Q: A tryptophan stands out in this binding site. Whose is it?

A: It belongs to the target, a Rap1a immunity protein domain-containing protein from Hyphomicrobiales, here paired with a 79-residue minibinder. All structures and binding changes are computed from predicted interfaces, not measured.

Q: The target sequence is: MCAVAPALIGMLASAPAQGRLDDTSDKRSGHGLVRACEAEQAAAASWCAAYLMGIADTLTAFGEGGHKGGLCGAAYQIEDLGETFLTWMRKHPQFLDLDMLAGASLALRERWPCR

The binder, where all substitutions occur, starts as the working design: MLSYEEAVEETKKEGKEKPAGKVFAYIGLFDNVPYFDVSEEQAEELYEKAKKLIEKHNLEVLEELVDEAFEKAKEKFNS

Modelled complex:
């Protein structure tokens, strides 16, 4: 009767188990990005800075389009992205074994949340 | 075709980290479409941006990786 389609809650329980966020390849993991950012000190030409900038720019566009998974009000320099990511990962070490996107996106979203 | 990890190292050796990092970020977003509520139109825009970066910065090593990731993302829209 009621399209309590929120029964989709069960879908969330199964969706990410084998998803890309569980890819723990060493260089593509949170461990890998943390090592890159620490080694390169988030310099403007570093791979760490470039990756985080790409994520941040994309999520900013999503937030401007109204998507809750984006960034809102974001104003950042390369140094801000690296420090935001590293600080967040130190507080959330459970994300080190996941795909580096998981920690990167959540760190940036906490810094520049939408809503 | 290089693996994702080999491509990361190759683009770093060529000093192209900045444009390559952006392309790798787009690949990550394509791989994770279910978690980011990416629309098909948004994915197509990111794909075009990735192609432009590849062409502008001679990053042909990334082309197949981007294509594979985008095709997988498209499967999720056409379900």
């Amino acid at each position: 009767m009621c399209a309590v389609a929120p029964a989709l809650i069960g879908m969330l329980a199964s969706a990410p188990a084998q998803g890309r966020l569980d890819d723990t390849s060493d260089k593509r993991s949170g461990h890998g990005l943390v090592r890159a950012c620490e080694a390169e000190q988030a310099a403007a030409a570093s791979w760490c800075a470039a990756y985080l900038m790409g994520i941040a720019d994309t999520l900013t566009a999503f937030g401007e389009g109204g998507h809750k998974g984006g960034l809102c009000g974001a104003a950042y320099q390369i140094e801000d992205l690296g420090e935001t990511f590293l600080t967040w990962m130190r507080k959330h070490p459970q994300f080190l074994d996941l795909d580096m996107l998981a920690g990167a996106s959540l760190a940036l979203r906490e810094r520049w949340p939408c809503r | 075709m290089l693996s994702y990890e080999e491509a990361v190292e190759e683009t770093k050796k060529e000093g192209k980290e900045k444009p390559a990092g952006k392309v790798f970020a787009y690949i990550g977003l394509f791989d994770n479409v279910p978690y980011f509520d990416v629309s098909e139109e948004q994915a197509e825009e990111l794909y075009e941006k990735a192609k432009k970066l590849i062409e502008k910065h001679n990053l042909e090593v990334l082309e197949e990786l981007v294509d594979e990731a985008f095709e997988k993302a498209k499967e999720k829209f056409n379900s």

What does p.Asp31Lys/p.Phe70Tyr do?

A: Asp31 forms a salt bridge with target Arg28; Phe70 has no steady contact. The variant scores far below the starting design, with no reliable pose. Lysine probably turns attraction into repulsion, though Tyr70 may contribute.

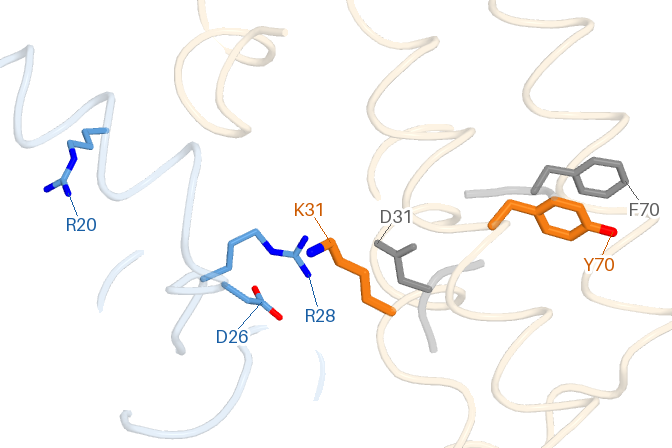
The p.Asp31Lys/p.Phe70Tyr variant near target Arg28, with old side chains gray, new ones orange and target residues blue. Only one of the repeated predictions is pictured each time, with dashes for its possible hydrogen bonds; the text follows the consensus of the predictions, so the two can differ.

Q: And p.Lys18Phe/p.Leu29Phe?

A: Lys18 grazes target Ala44 and Ala50, while Leu29 rests on target Thr58 and Leu101. The pair scores far above the start and becomes the working design. Phe18 covers target Ala44, Ala49, Ala50, Met53 and Ile78; Phe29 adds target Ile55, Leu59 and Phe62 to leucine's contacts. Both rings plausibly bury more nonpolar surface.

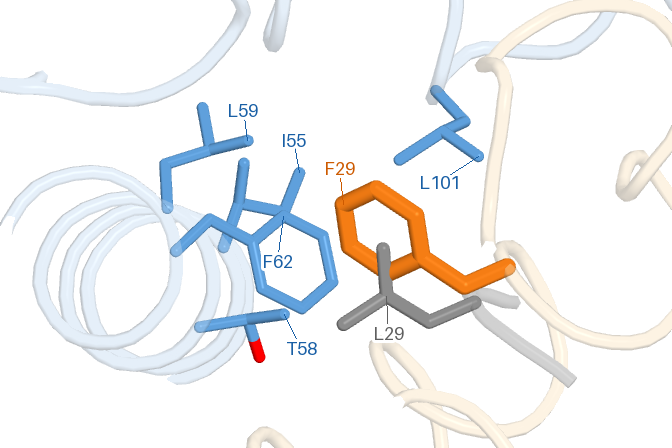
The p.Leu29Phe substitution among target Ile55, Thr58, Leu59, Phe62 and Leu101.

Q: What about p.Val8Ile/p.Phe24Tyr?

A: Val8 touches the target's tryptophan, Trp47, and Phe24 its Tyr51. This scores level with the working design, which stays. Both new residues contact Trp47 and Tyr24 keeps Tyr51, so the extra bulk seems merely tolerated.

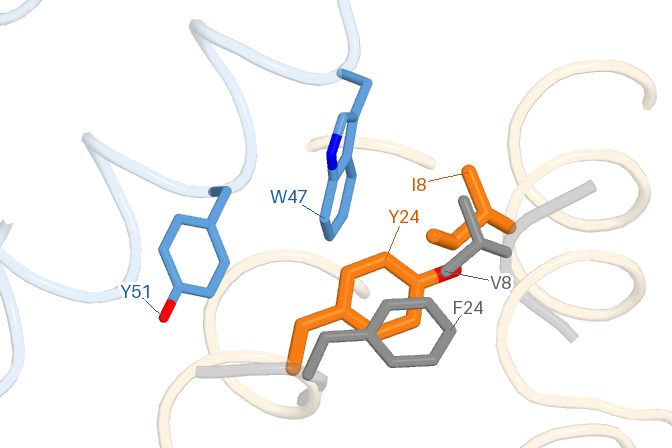
The p.Val8Ile/p.Phe24Tyr pair beside target Trp47 and Tyr51.

Q: How does p.Tyr4Phe/p.Phe18Lys fare?

A: Tyr4 lies against target Arg28 and Met100, and Phe18 on the alanine-rich patch. The score hardly moves, and neither is kept. Phe4 adds target Trp47, while Lys18 only brushes target Ala50. Phe29 therefore probably supplies most of the earlier gain, unless Phe4 masks a loss.

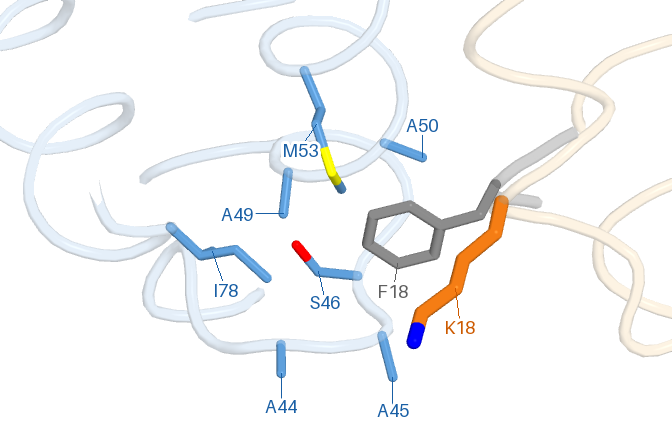
The p.Phe18Lys substitution near target Ala49, Ala50 and Met53.

Q: And p.Lys22Arg/p.Phe36Ile?

A: Lys22 touches target Gly54 and pairs with target Asp57; Phe36 contacts target Leu101 and Ser105. The variant ties with the working design and is dropped. Arginine preserves the charge and both contacts, and isoleucine retains Leu101, which apparently suffices.

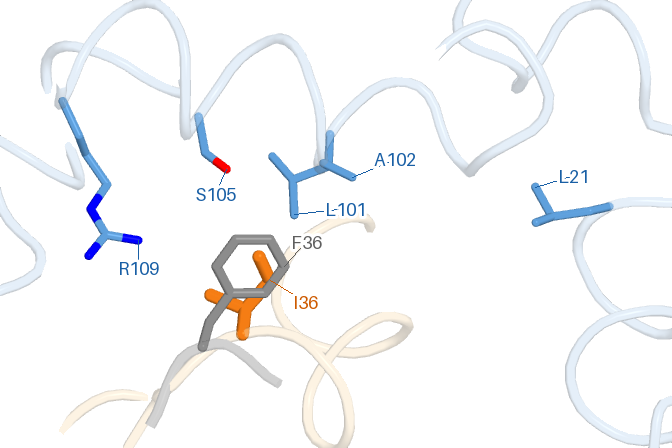
The p.Phe36Ile substitution near target Leu101 and Ser105.

Q: What happens with p.Glu9Gln/p.Lys72Met?

A: Glu9 makes a salt bridge to target Lys27, whereas Lys72 has no stable partner. The score falls far below the working design's, and no dependable pose emerges. Losing the charge pair may be responsible, but an effect of Met72 cannot be excluded.

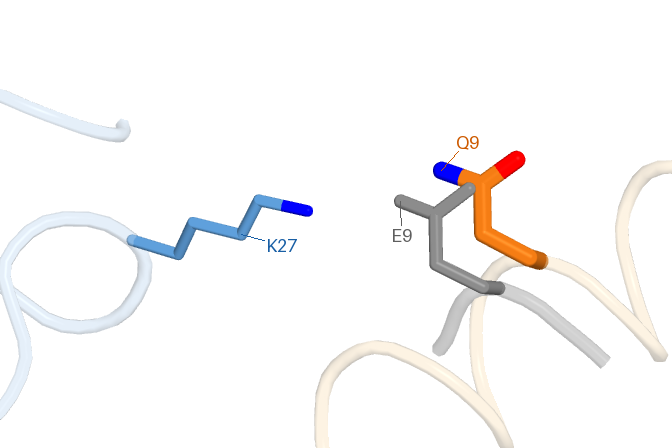
The p.Glu9Gln substitution beside target Lys27.

Q: What of p.Phe18Ile/p.Phe29Asp?

A: These rings cover the target's patches around Ala50 and Leu59, respectively. Their replacements score far below the working design, with no trustworthy placement. Aspartate is the likelier cause, since burying a charge among nonpolar side chains is costly.

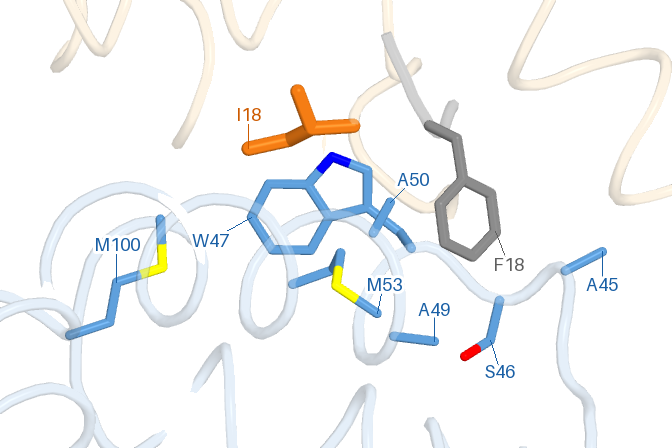
The p.Phe18Ile substitution near target Ala49, Ala50 and Met53.

Q: And p.Lys76Glu/p.Phe77Leu?

A: Neither residue, both in the binder's fourth helix, touches the target steadily. The variant scores above the working design and replaces it. The new residues make no steady contact either, so contacts do not explain the gain.

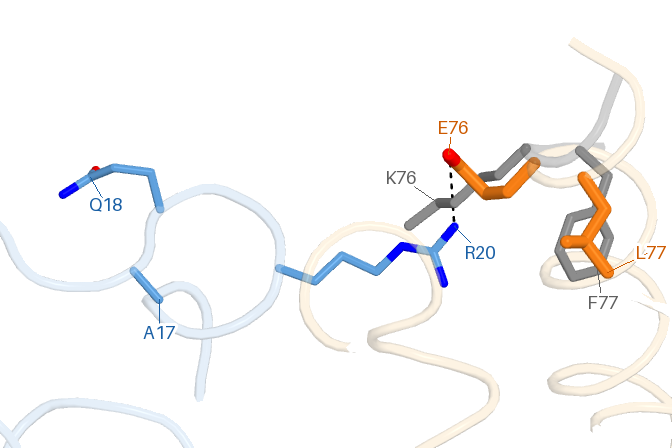
The p.Lys76Glu/p.Phe77Leu pair, with target Ala17, Gln18 and Arg20.

Q: How about p.Tyr4Phe/p.Gly21Ala?

A: Tyr4 contacts target Arg28 and Met100; Gly21 skims target Ala50, Tyr51 and Gly54. This one scores below the working design. Ala21 presses on target Trp47, Ala50 and Tyr51, but Phe4 loses Met100, and binder Lys12 and Lys22 lose contacts too. As Phe4 seemed tolerated earlier, the added methyl may wedge the helices apart.

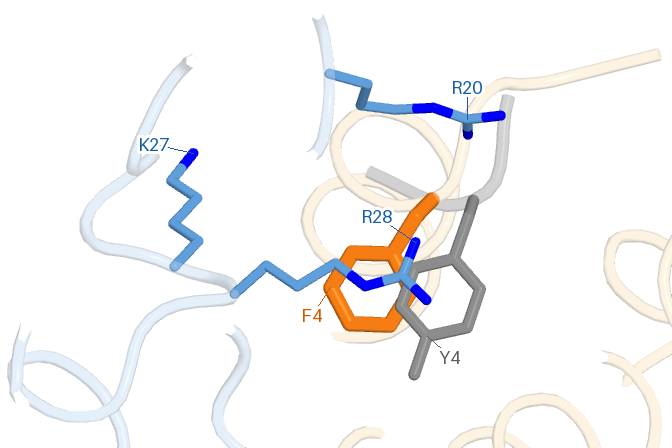
The p.Tyr4Phe substitution near target Lys27 and Arg28.

Q: What does p.Asn32Leu/p.Phe36Tyr do?

A: Asn32 hydrogen-bonds to the backbone of target Leu21 and touches target Leu101. Phe36 meets target Leu101 and Ser105, its backbone bonding to target His67. The result scores far below the working design, in a different pose. Leu32 moves onto target Ile55, Thr58, Leu59 and Leu101; Tyr36 meets target Leu59 and Phe62 and bonds to the backbone of target Gly69. Losing the original hydrogen bonds may unseat the loop.

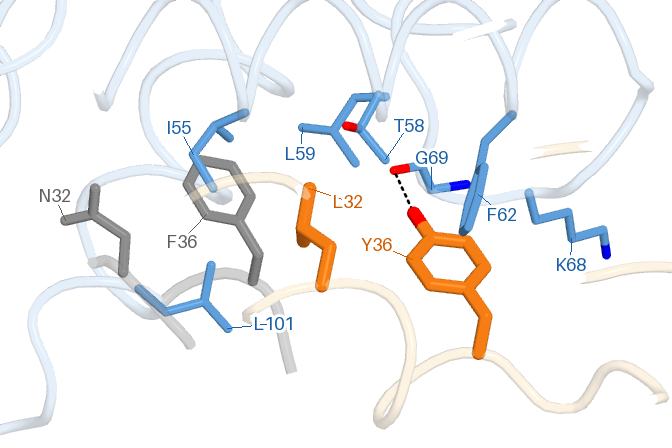
The p.Asn32Leu/p.Phe36Tyr pair near target Ile55, Leu59, Phe62 and Gly69.

Q: And p.Phe18Trp/p.Lys22Asn?

A: Phe18 now sits on target Ala49, Ala50 and Ile78, and Lys22 on target Gly54. Together the substitutions score below the working design. Trp18 contacts only target Met53, and Asn22 just grazes the surface, so poorer packing at either position could account for it.

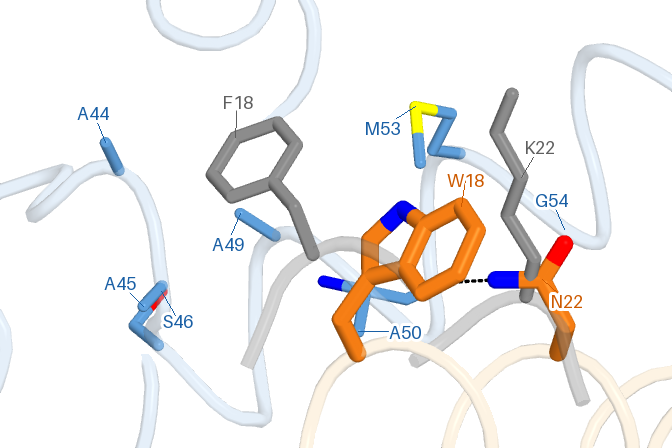
The p.Phe18Trp/p.Lys22Asn pair near target Ala50, Met53 and Gly54.

Q: What about p.Phe18Ile/p.Gln42Glu?

A: Phe18 has those same contacts, and Gln42 leans on target Phe62. The score comes in below the working design's. Ile18 reaches only target Ala50, Glu42 keeps Phe62, and binder Lys12 leaves target Trp47. Since Lys18 seemed tolerated with little contact, the new charge or isoleucine's branched shape may matter more than lost coverage.

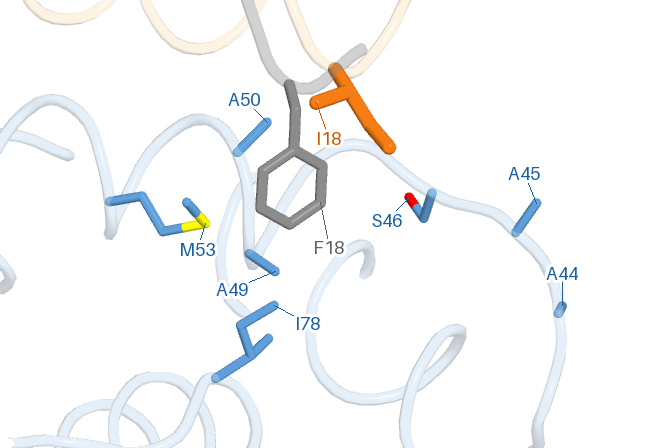
The p.Phe18Ile substitution beside target Ala49, Ala50 and Ile78.

Q: How does p.Asp37Ser/p.Val38Ile compare?

A: Asp37 has a backbone hydrogen bond with target His67; Val38 lacks a steady contact. The variant scores on a par with the working design, which stands. Ser37 only brushes target Lys68, while Ile38 gains target Phe62, perhaps an even trade.

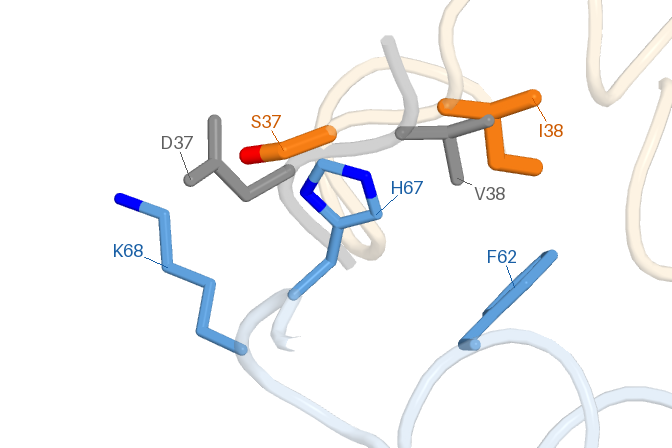
The p.Asp37Ser/p.Val38Ile pair near target Phe62, His67 and Lys68.

Q: And p.Ala25Phe/p.Phe36Ile?

A: Ala25 nestles against target Tyr51, Gly54 and Ile55; Phe36 meets target His67, Leu101 and Ser105. Far below the working design is where this scores, without a convincing pose. Ile36 seemed acceptable before, which suggests a ring cannot fit in alanine's space.

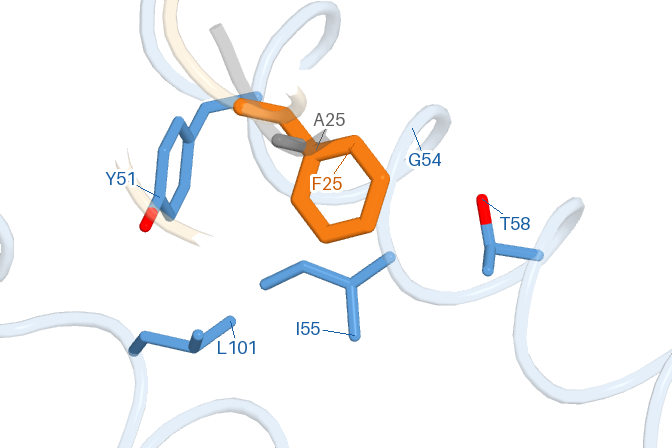
The p.Ala25Phe substitution against target Tyr51, Gly54 and Ile55.

Q: What happens with p.Ala25Leu/p.Asn32Val?

A: Ala25 occupies that same spot, and Asn32 bonds to target Leu21. The pair scores far below the working design, and the binder shifts. Leu25 has no steady contact, while Val32 lands on target Thr58 and Leu59. Crowding at 25 and a lost hydrogen bond at 32 are both plausible causes.

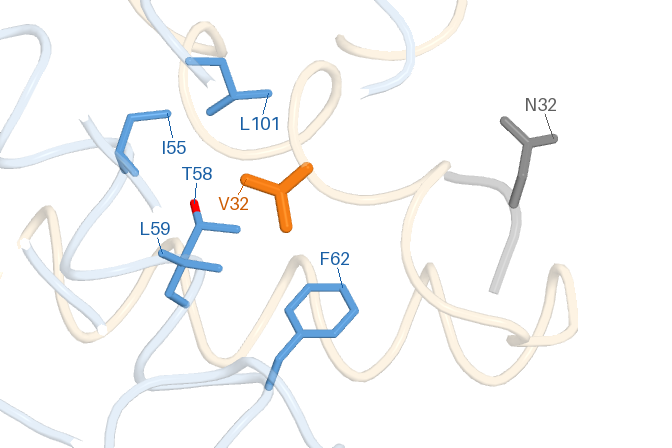
The p.Asn32Val substitution near target Thr58 and Leu59.

Q: What of p.Phe30Leu/p.Asp31Glu?

A: Phe30 makes no steady contact; Asp31 pairs with target Arg28. Scoring above the working design, this variant takes its place. Leu30 stays off the target, and Glu31 keeps the salt bridge. Binder Tyr26 gains target Gly54 and Asp57, and binder Lys49 pairs with Asp57. The helix may settle better, though neither substitution can be credited alone.

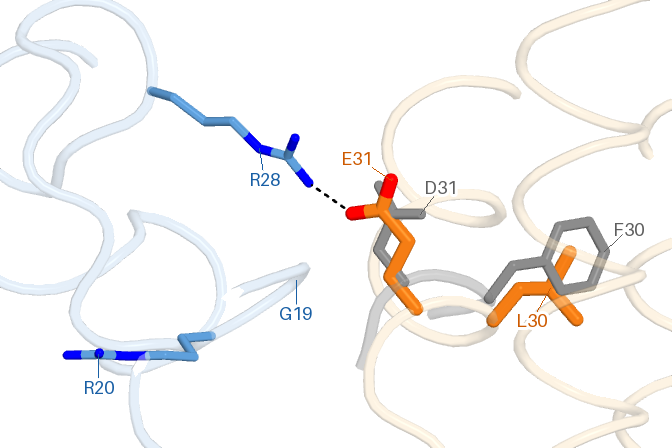
The p.Phe30Leu/p.Asp31Glu pair near target Arg20 and Arg28.

Q: And p.Val8Lys/p.Pro34Lys?

A: Val8 rests on target Trp47, and Pro34 has no lasting contact. The score is about equal to the working design's, so neither carries forward. Lys8 still touches Trp47, presumably through its hydrocarbon stem, and Lys34 stays free. Binder Asn32 and Lys49 each lose a contact, at no evident cost.

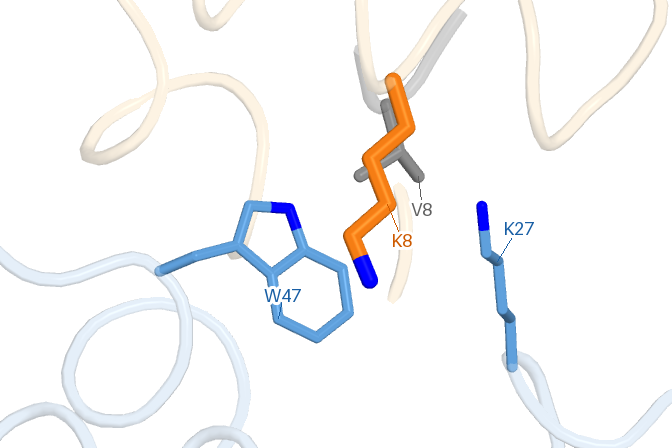
The p.Val8Lys substitution beside target Trp47 and Lys27.

Q: How about p.Val8Lys/p.Lys74Leu?

A: Val8 again starts on target Trp47; Lys74 has no steady partner. This scores even with the working design and is set aside. Lys8 holds Trp47, Leu74 stays off the target, and binder Glu5 trades target Ser25 for Lys27. Position 8 appears permissive.

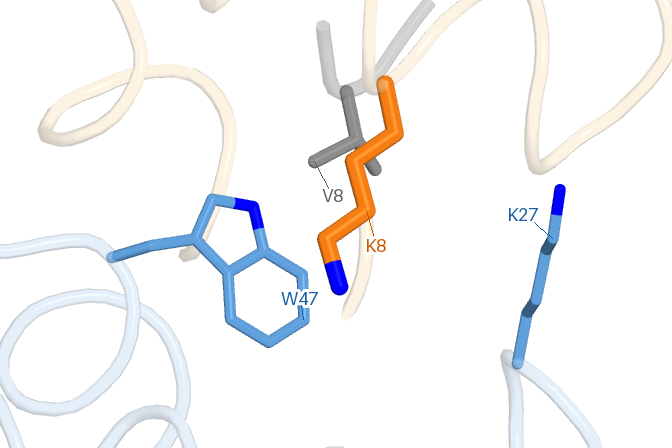
The p.Val8Lys substitution with target Lys27 and Trp47.

Q: Which design is best overall?

A: The one carrying p.Lys18Phe/p.Leu29Phe/p.Phe30Leu/p.Asp31Glu/p.Lys76Glu/p.Phe77Leu, which scores far above the start and has a confidently predicted interface: MLSYEEAVEETKKEGKEFPAGKVFAYIGFLENVPYFDVSEEQAEELYEKAKKLIEKHNLEVLEELVDEAFEKAKEELNS

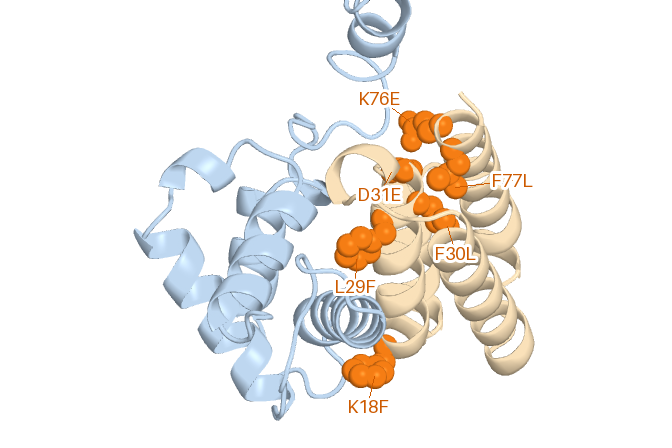
The final complex, target pale blue and binder pale orange, with side chains that differ from the start as orange spheres.

Q: What does this target want from a binder?

A: The predictions favor phenylalanine at binder position 29, against target Ile55, Thr58, Leu59, Phe62 and Leu101, and small residues at 21 and 25, facing target Tyr51 and Gly54. They favor an acid at 31 for target Arg28, asparagine at 32 near target Leu21, and possibly glutamate at 9. Phenylalanine suits 18, though less decisively. Binder Tyr26 and Lys49 engage target Asp57, and the backbone at 36 and 37 meets target His67. Target Trp47 accepts valine, isoleucine or lysine at 8.

Because the substitutions come in pairs, the warnings are inferences: avoid charge at 29, bulk at 21 or 25, a positive residue at 31 and nonpolar replacements at 32.